# Substitutions in a nanobody against a Bacteroidia MFS transporter

The target was a Bacteroidia protein annotated as a major facilitator superfamily (MFS) transporter, and the sequence used may represent just one domain.

Target sequence: MGHRKLSRTEDMVRIINECDVCNVAMANDNEPYVIPMNFALDGEYLYLHSDHHGKKTEMLGKNNKVCISFSTGHKVSYVNEEVACSWNMKYRSVIAYGTVDYIDDMDEKARCLNLFMKKYANGKDDFTFNEPALKNVKIFRILIQEMNGRVLGY

Starting nanobody: QVQLVESGGGSVQAGGSLRLSCVASGDTFSLRTVGWFRQAPGKEREGVAALRTLFGSTYYADSVKGRFTVSLDNAKNTVYLQMNSLKPEDTALYYCAAAREAPFPVFNPGDYNYWGQGTQVTVSA

The predicted pose of the binder on its target:
């Protein structure tokens, strides 16, 4: 079975939700940069957090357009082990494009951190955070403006 | 090219309801956002409600939250605005608008490529 392009948003969201980590690509002056990041998806927004410093923060300040890669289900398979052309690599993937802004409101930061905790802590999302903790985290979100999904072998 | 035609406007007393319709025709497959703006006399055009098509997410101005509902019928290429609990300050010319991209922020009128001619809504005290 060859590769297949996905057309339904819910199928692509399913792939995204299977991933713990995504790869965020950015560029300044034709210089690319990509970094794996933890994320939480809520509606059309992808939320990410980091410390207040680093190359990604500087680059996103200059250019807030990003490309995000999600990939899962990687599996080598074959029909006949002795026949090279019967071997394939199965996968499911989504490439998303979007724009970044930052969340500065403390109540919204707390809501966003609980989105991460819901993902990490088996659905628990009622954590409270003190103000110094909220000030020390940098949360940015990506409005997903386009998605392309592909499946090979599934 | 996309054409948008609004209907459903009219006069109603405060507390009443109206349902606006906007029929889209032409190359509608490219639309990423559809929504409603309004303009009262002497005021600037403001966003009212919008629906982004990729995820089906809806957005509302604070002044209409809980009272207005935007929806899309893909089979009819029609976007609706259900307006409940209408107030005199909702009196305005209501425009349907559509964008090929996802405007960010959602109610930036400069990001909308297509506009209808408007339908009048008048709410009497």
């Amino acid at each position: 079975m060859g590769h297949r392009k996905l057309s339904r948003t819910e199928d692509m969201v399913r792939i995204i939700n299977e991933c713990d980590v995504c790869n965020v690509a950015m560029a300044n002056d034709n210089e690319p940069y990509v970094i794996p990041m933890n994320f939480a998806l809520d509606g059309e927004y992808l939320y990410l957090h980091s410390d207040h410093h680093g190359k990604k923060t500087e680059m996103l300040g200059k250019n807030n357009k990003v490309c995000i890669s999600f990939s899962t289900g990687h599996k080598v398979s074959y029909v006949n082990e002795e026949v090279a052309c019967s071997w394939n690599m199965k996968y499911r993937s989504v490439i998303a494009y979007g724009t970044v802004d930052y969340i500065d409101d403390m109540d919204e930061k707390a809501r966003c951190l609980n989105l991460f905790m819901k993902k990490y802590a088996n659905g628990k999302d009622d954590f409270t955070f003190n103000e110094p903790a909220l000030k020390n985290v940098k949360i940015f979100r990506i409005l997903i403006q386009e998605m392309n999904g592909r499946v090979l072998g599934y | 090219q996309v054409q948008l035609v609004e209907s459903g406007g009219g006069s109603v007393q405060a507390g009443g309801s109206l349902r606006l319709s906007c029929v889209a025709s032409g190359d509608t497959f490219s639309l990423r956002t559809v929504g409603w703006f309004r303009q009262a006399p002497g005021k600037e055009r403001e966003g009212v409600a919008a629906l982004r098509t990729l995820f089906g997410s809806t957005y509302y101005a604070d002044s209409v939250k809980g009272r207005f509902t935007v929806s899309l019928d893909n089979a009819k290429n029609t976007v609706y605005l259900q307006m409940n609990s209408l107030k005199p300050e909702d009196t305005a010319l209501y425009y349907c608008a559509a964008a090929r991209e996802a405007p960010f922020p959602v109610f930036n009128p400069g990001d909308y490529n297509y506009w209808g001619q408007g339908t009048q809504v008048t709410v009497s005290a």

The site on the target comprised helix residues Thr9 and Val13, loop residues Gly43 and Glu44, and strand residues Tyr45, Thr99 and Leu143 through Met147. All structures and effects on binding were computed predictions, not measurements.

The binder was a 125-residue nanobody (VHH), numbered sequentially along its chain, with binding loops CDR1, CDR2 and CDR3. It began as the running best, although it could not be placed reliably on the target.

## 1. R32A/S57H

Binder Arg32 in CDR1 and Ser57 in CDR2 had no assignable contacts at the start. Incorporating R32A/S57H was predicted to reduce affinity. The variant's position was also uncertain, so no contact explained the decline, and the starting design was kept.

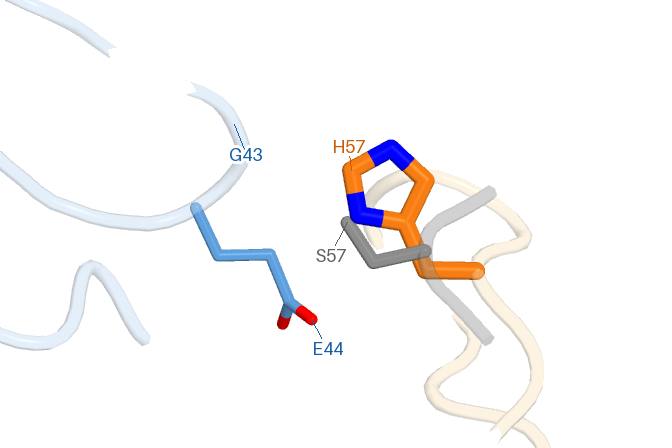
S57H near target Gly43 and Glu44, with the old side chain in gray, the new one in orange and target residues in blue. Here and below, any dashes link polar atoms that lie close in one sampled model; a bond that most other predictions lack is treated as absent in the text.

## 2. R32K/F104V

Like Arg32, binder Phe104 in CDR3 had no known partner. With R32K/F104V on the binder, predicted binding went up, and this variant became the running best.

A defined pose emerged. Lys32 formed a salt bridge with target Glu146 and a hydrogen bond to the Gln145 backbone, while Val104 grazed target Leu143. Lysine may have suited the acidic neighbor, or the smaller valine may have let CDR3 settle, but neither was tested alone.

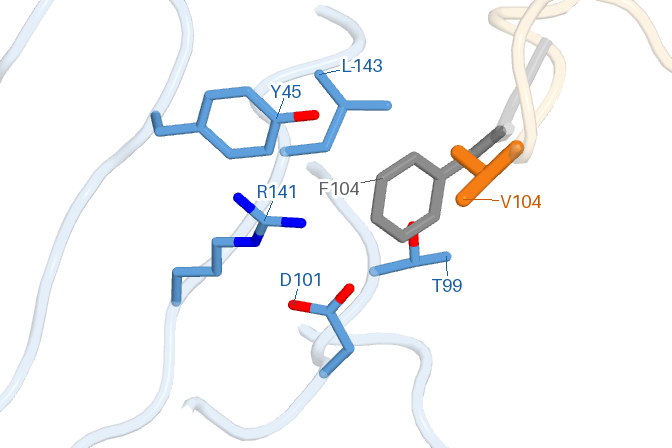
F104V beside target Tyr45, Thr99, Asp101, Arg141 and Leu143.

## 3. R52F/Y59V

In CDR2, Arg52 formed a salt bridge with target Glu44 and rested against Leu143, while Tyr59 hydrogen-bonded to Glu44 and packed against it. When R52F/Y59V was modeled, the complex was greatly destabilized and lost its defined pose. Neither new side chain could donate a hydrogen bond, which probably left the Glu44 carboxylate short of partners.

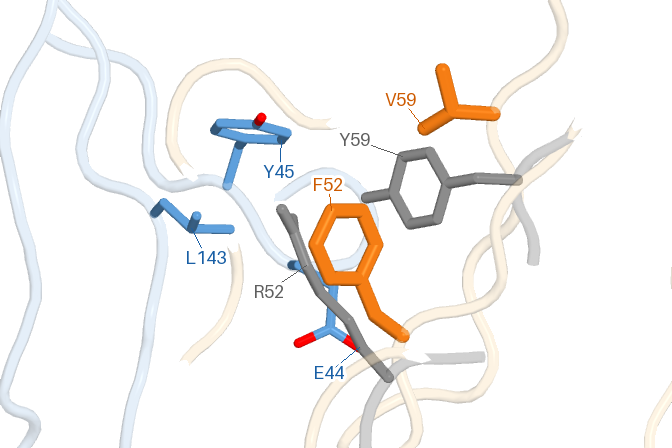
R52F/Y59V with target Glu44, Tyr45 and Leu143.

## 4. L54Y/F55Q

Leu54 in CDR2 lay against target Ile144, Glu146 and Met147, with a backbone hydrogen bond to Thr9. Its neighbor Phe55 contacted target Thr9, Gly43, Glu44, Ile144 and Met147. There was reason to expect that L54Y/F55Q made binding much weaker. No dependable pose remained, suggesting that the greasy Ile144–Met147 patch was poorly served by these more polar, differently shaped side chains.

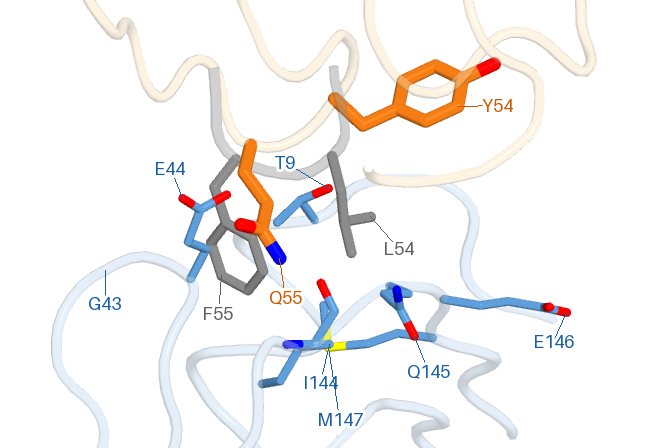
L54Y/F55Q laid onto the earlier design's pose, near target Thr9, Gly43, Glu44 and Ile144 through Met147.

## 5. S57I/Y59S

Binder Ser57 brushed target Glu44, and Tyr59 hydrogen-bonded to it. The prediction for S57I/Y59S was that binding went down. The binder's placement became uncertain. Isoleucine has no hydroxyl, and a serine at 59 was probably too short to reach the carboxylate as tyrosine had.

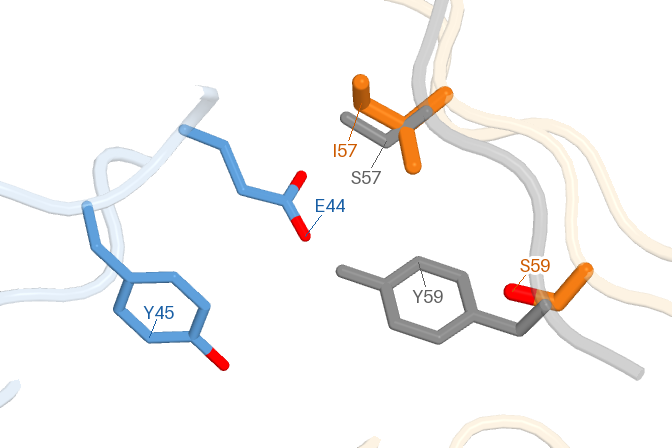
S57I/Y59S near target Glu44 and Tyr45.

## 6. L54G/Y59F

Binder Leu54 covered target Ile144 and Met147, and Tyr59 engaged Glu44. Applied to this binder, L54G/Y59F yielded a much looser predicted complex, with no settled orientation. Glycine removed the leucine side chain and phenylalanine removed the tyrosine hydroxyl, so lost packing, a lost hydrogen bond or both could have been responsible.

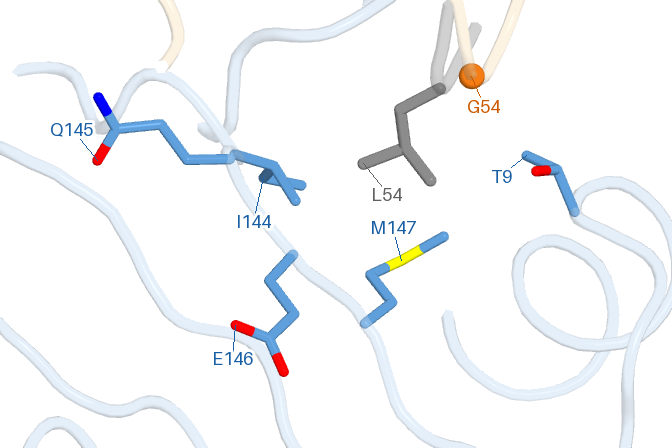
L54G laid onto the earlier design's pose, beside target Thr9 and Ile144 through Met147.

## 7. R100K/P105N

Neither Arg100 nor Pro105, both in CDR3, touched the target consistently. Incorporating R100K/P105N was predicted to boost affinity greatly, and the variant became the running best.

The new residues made no lasting contact either. However, binder Ser57 now packed against target Glu44, and binder Val104 against target Thr99. The effect was presumably indirect: proline restricts the backbone, and replacing it may have let CDR3 sit better, though Lys100 could also have contributed.

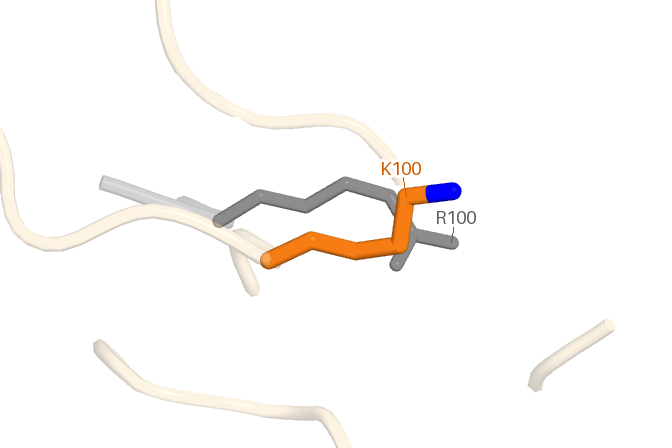
R100K, with no target residue close enough to be drawn.

## 8. R52V/S57K/Y59G/V104Y

Binder Arg52, Ser57 and Tyr59 all made polar contacts with target Glu44, and Val104 rested on Thr99. With R52V/S57K/Y59G/V104Y on the binder, predicted binding fell sharply and no reliable pose was found. All three Glu44 partners had been replaced, and a new lysine apparently did not compensate. Any cost of the larger Tyr104 could not be separated out.

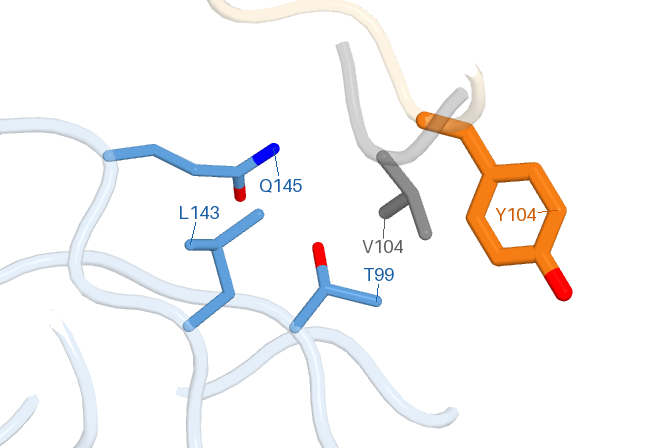
V104Y laid onto the earlier design's pose, near target Thr99, Leu143 and Gln145.

## 9. V34L/T53I/P103L/N108R

Val34 in CDR1, Thr53 in CDR2 and Asn108 in CDR3 had no persistent target contacts, and Pro103 only skimmed target Leu143 and Gln145. When V34L/T53I/P103L/N108R was modeled, the complex was stabilized, making this variant the running best.

Leu103 lightly touched Leu143, and the other three stayed out of contact. The contacts did not explain the gain, though better support within the binder's loops was one possibility.

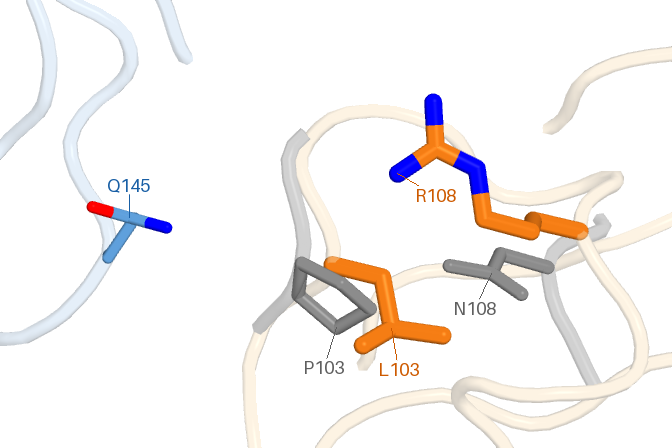
P103L/N108R with target Gln145.

## 10. I53W/V104W/N105G/P109A

Of binder Ile53, Val104, Asn105 and Pro109, only Val104 held a steady contact, with target Thr99. There was reason to expect that I53W/V104W/N105G/P109A made binding far weaker.

Trp104 nevertheless spread over target Tyr45, Val100, Asp101, Arg141 and Leu143 and hydrogen-bonded to Thr99. Binder Arg52 gained a hydrogen bond to Tyr45 and Ala102 met Leu143, but Leu54 lost its packing on Ile144, as did Ser57 on Glu44. The bulky ring may have shifted the binder at the expense of CDR2, although the other substitutions could have done so too.

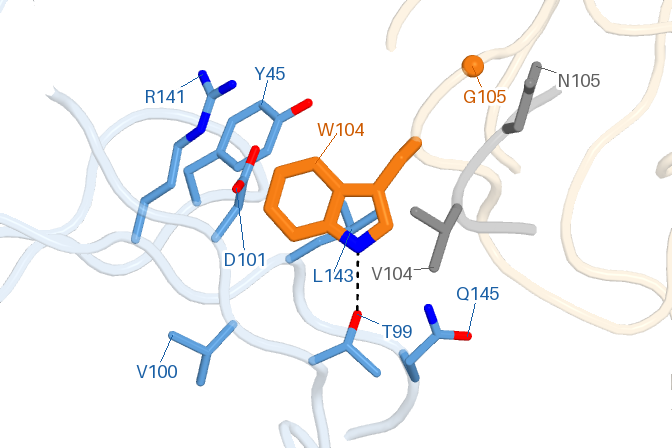
V104W/N105G near target Tyr45, Thr99, Val100, Asp101, Arg141, Leu143 and Gln145.

## 11. V104F/N105R

Binder Val104 sat on target Thr99, while Asn105 had no regular partner. The prediction for V104F/N105R was a steep drop in binding.

Phe104 contacted target Tyr45, Thr99, Asp101, Arg141 and Leu143, and Arg105 made no steady contact. Again binder Arg52 reached Tyr45, and Ser57 lost its packing on Glu44. Binder Ala102 traded packing on Gln145 for Leu143. The recurring shift suggested that a large ring at 104 disturbed the fit, but both variants had also lost Asn105.

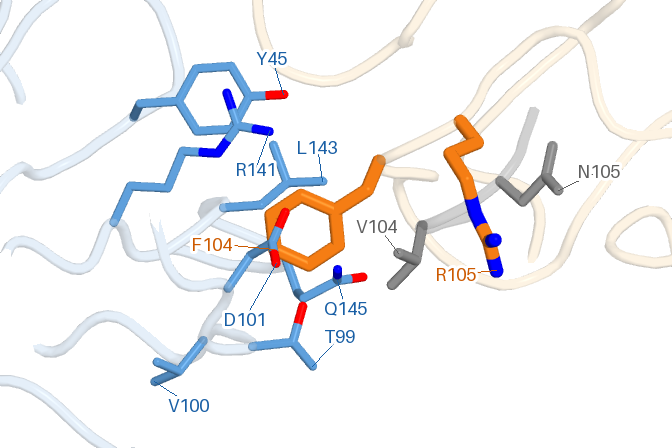
V104F/N105R beside target Tyr45, Thr99, Val100, Asp101, Arg141, Leu143 and Gln145.

## 12. R52S/L54D/F55Y/S57L

Binder Arg52 and Ser57 engaged target Glu44, while Leu54 and Phe55 covered Ile144 and Met147. Applied to this binder, R52S/L54D/F55Y/S57L yielded far looser predicted binding, and the pose was no longer trustworthy. The likely causes were the missing salt bridge and a negative charge placed on a hydrophobic patch next to target Glu146. The mild F55Y substitution could not be judged in this company.

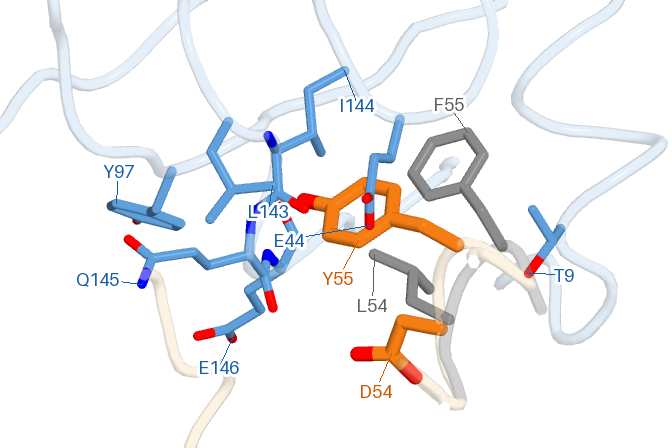
F55Y and L54D laid onto the earlier design's pose, near target Thr9, Glu44, Tyr97 and Leu143 through Glu146.

## 13. L54D/Y59R

Binder Leu54 packed on target Ile144, Glu146 and Met147, and Tyr59 hydrogen-bonded to Glu44. Incorporating L54D/Y59R was predicted to reduce affinity severely. The binder had no clear placement. Arginine could in principle pair with Glu44, but any such benefit seemed too small to offset burying an aspartate and losing the tyrosine ring.

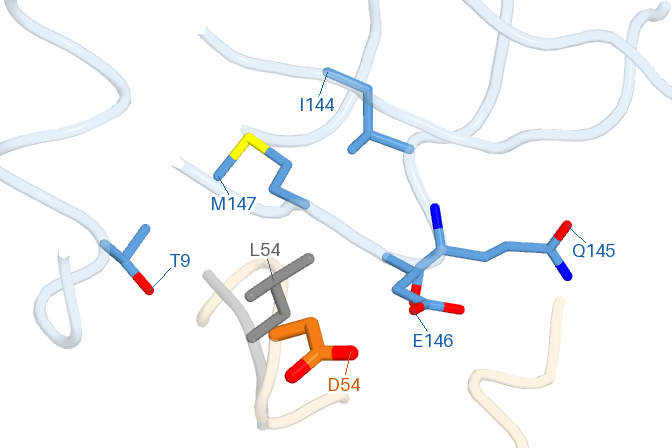
L54D laid onto the earlier design's pose, with target Thr9 and Ile144 through Met147.

## 14. F29S/D111E

Phe29 in CDR1 and Asp111 in CDR3 made no sustained contact with the target. With F29S/D111E on the binder, predicted binding was about flat, and the running best was retained. Ser29 and Glu111 also stayed clear of the interface, which probably explained why even the loss of an aromatic ring was tolerated.

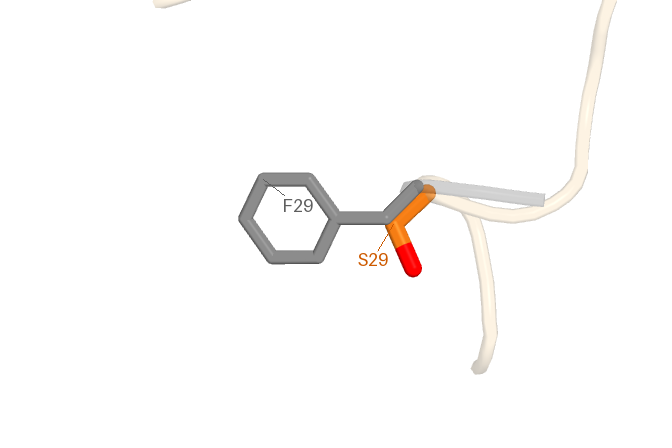
F29S, with no target residue near enough to be drawn.

## 15. L54K/Y59K

Binder Leu54 lay beside target Glu146 on the hydrophobic patch, and Tyr59 lay against Glu44. When L54K/Y59K was modeled, the complex was strongly destabilized and its geometry became uncertain. Both lysines replaced residues touching glutamates, so charge complementarity alone appeared to be a poor substitute for the fit of leucine and tyrosine.

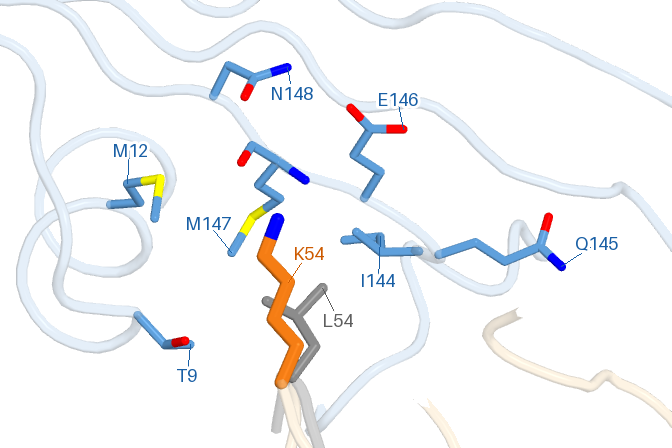
L54K laid onto the earlier design's pose, near target Thr9, Met12 and Ile144 through Asn148.

## 16. F55S/S57H/Y59R/A102H

Binder Phe55 spanned target Thr9, the Glu44 loop, Ile144 and Met147, while Ser57 and Tyr59 hydrogen-bonded to Glu44. Ala102 in CDR3 packed on target Gln145 and made a backbone hydrogen bond to it. There was reason to expect that F55S/S57H/Y59R/A102H made binding much weaker. No credible pose survived. Serine probably left the phenylalanine's space empty, and the histidines may have crowded positions that had held small residues.

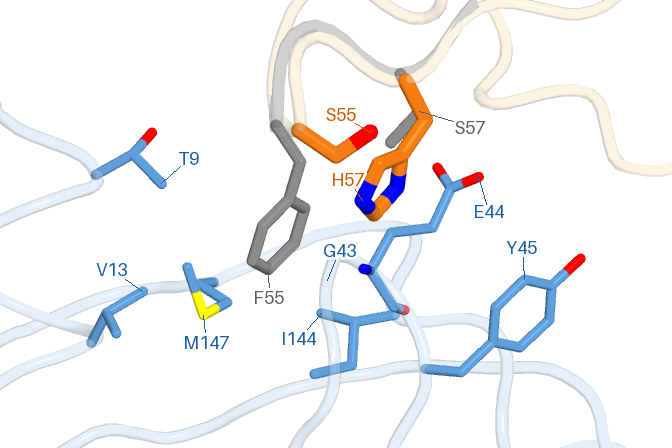
F55S/S57H laid onto the earlier design's pose, near target Thr9, Val13, Gly43, Glu44, Tyr45, Ile144 and Met147.

## 17. L54S/A102T

Binder Leu54 packed on target Ile144, Glu146 and Met147, and Ala102 on Gln145, each also making a backbone hydrogen bond. The prediction for L54S/A102T was that binding went far down.

Both backbone bonds survived. Ser54 added a hydrogen bond to target Thr9, and Thr102 added one to the Gln145 backbone, but the leucine's packing was gone. Elsewhere, binder Arg52 reached Tyr45, Phe55 reached Val13, Val104 moved from Thr99 to Leu143, and Ser57 stopped packing on Glu44. The extra hydrogen bonds apparently did not repay the lost hydrophobic cover, though Thr102 may have had its own cost.

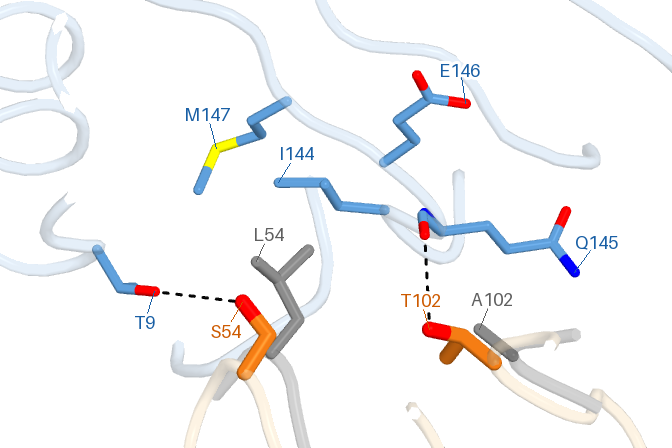
L54S/A102T with target Thr9 and Ile144 through Met147.

## 18. I53T/K100R/V104F/N105R

Binder Val104 touched target Thr99, whereas Ile53, Lys100 and Asn105 had no stable contacts. Applied to this binder, I53T/K100R/V104F/N105R yielded a much looser predicted complex.

Phe104 lay against target Tyr45, Thr99, Val100, Asp101, Arg141 and Leu143, and the other three remained out of contact. As in variant 11, a broader footprint at 104 brought no predicted benefit, and restoring the original residues at 53 and 100 did not rescue V104F/N105R.

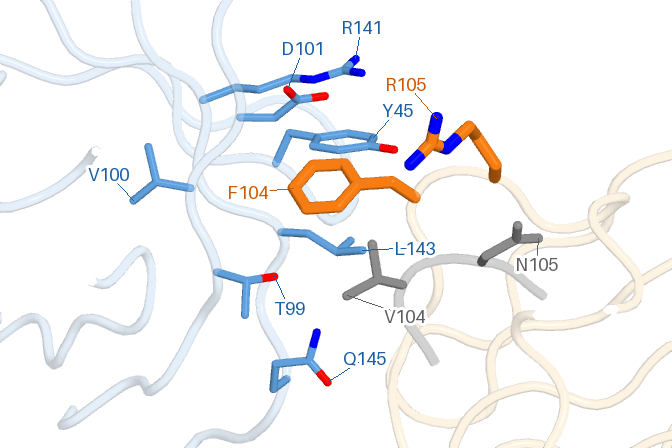
V104F/N105R near target Tyr45, Thr99, Val100, Asp101, Arg141, Leu143 and Gln145.

## The best design and what the target favored

Variant 9 was the best overall, carrying R32K/V34L/T53I/R100K/P103L/F104V/P105N/N108R. It was predicted to bind far better than the starting design, with moderate confidence in its interface.

Final sequence: QVQLVESGGGSVQAGGSLRLSCVASGDTFSLKTLGWFRQAPGKEREGVAALRILFGSTYYADSVKGRFTVSLDNAKNTVYLQMNSLKPEDTALYYCAAAKEALVNVFRPGDYNYWGQGTQVTVSA

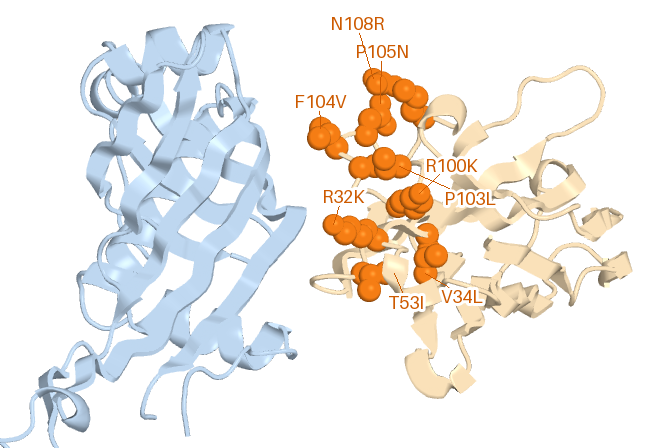
The whole final complex, with the target in pale blue, the binder in pale orange and side chains that differ from the start as orange spheres.

The predictions favored an interface carried mainly by CDR2. Target Glu44 was best served by a positive charge from binder Arg52 and hydroxyls from Ser57 and Tyr59. The target's Ile144–Met147 patch favored the hydrophobic pair Leu54 and Phe55, with the Leu54 backbone bonded to Thr9. In CDR3, small side chains were favored: Ala102 against target Gln145 and Val104 against Thr99.

The gains came with substitutions around this core, including the replacement of two CDR3 prolines. Most of the new residues had no steady target contact, and even the early Lys32 salt bridge was not among the final contacts. Because substitutions always came in groups, individual roles remained inferences.

The predictions disfavored stripping Glu44 of its partners, placing polar, charged or tiny residues at 54, making 55 polar, and combining a large aromatic at 104 with the loss of Asn105. Preserving the CDR2 fit appeared to matter more than adding contacts elsewhere.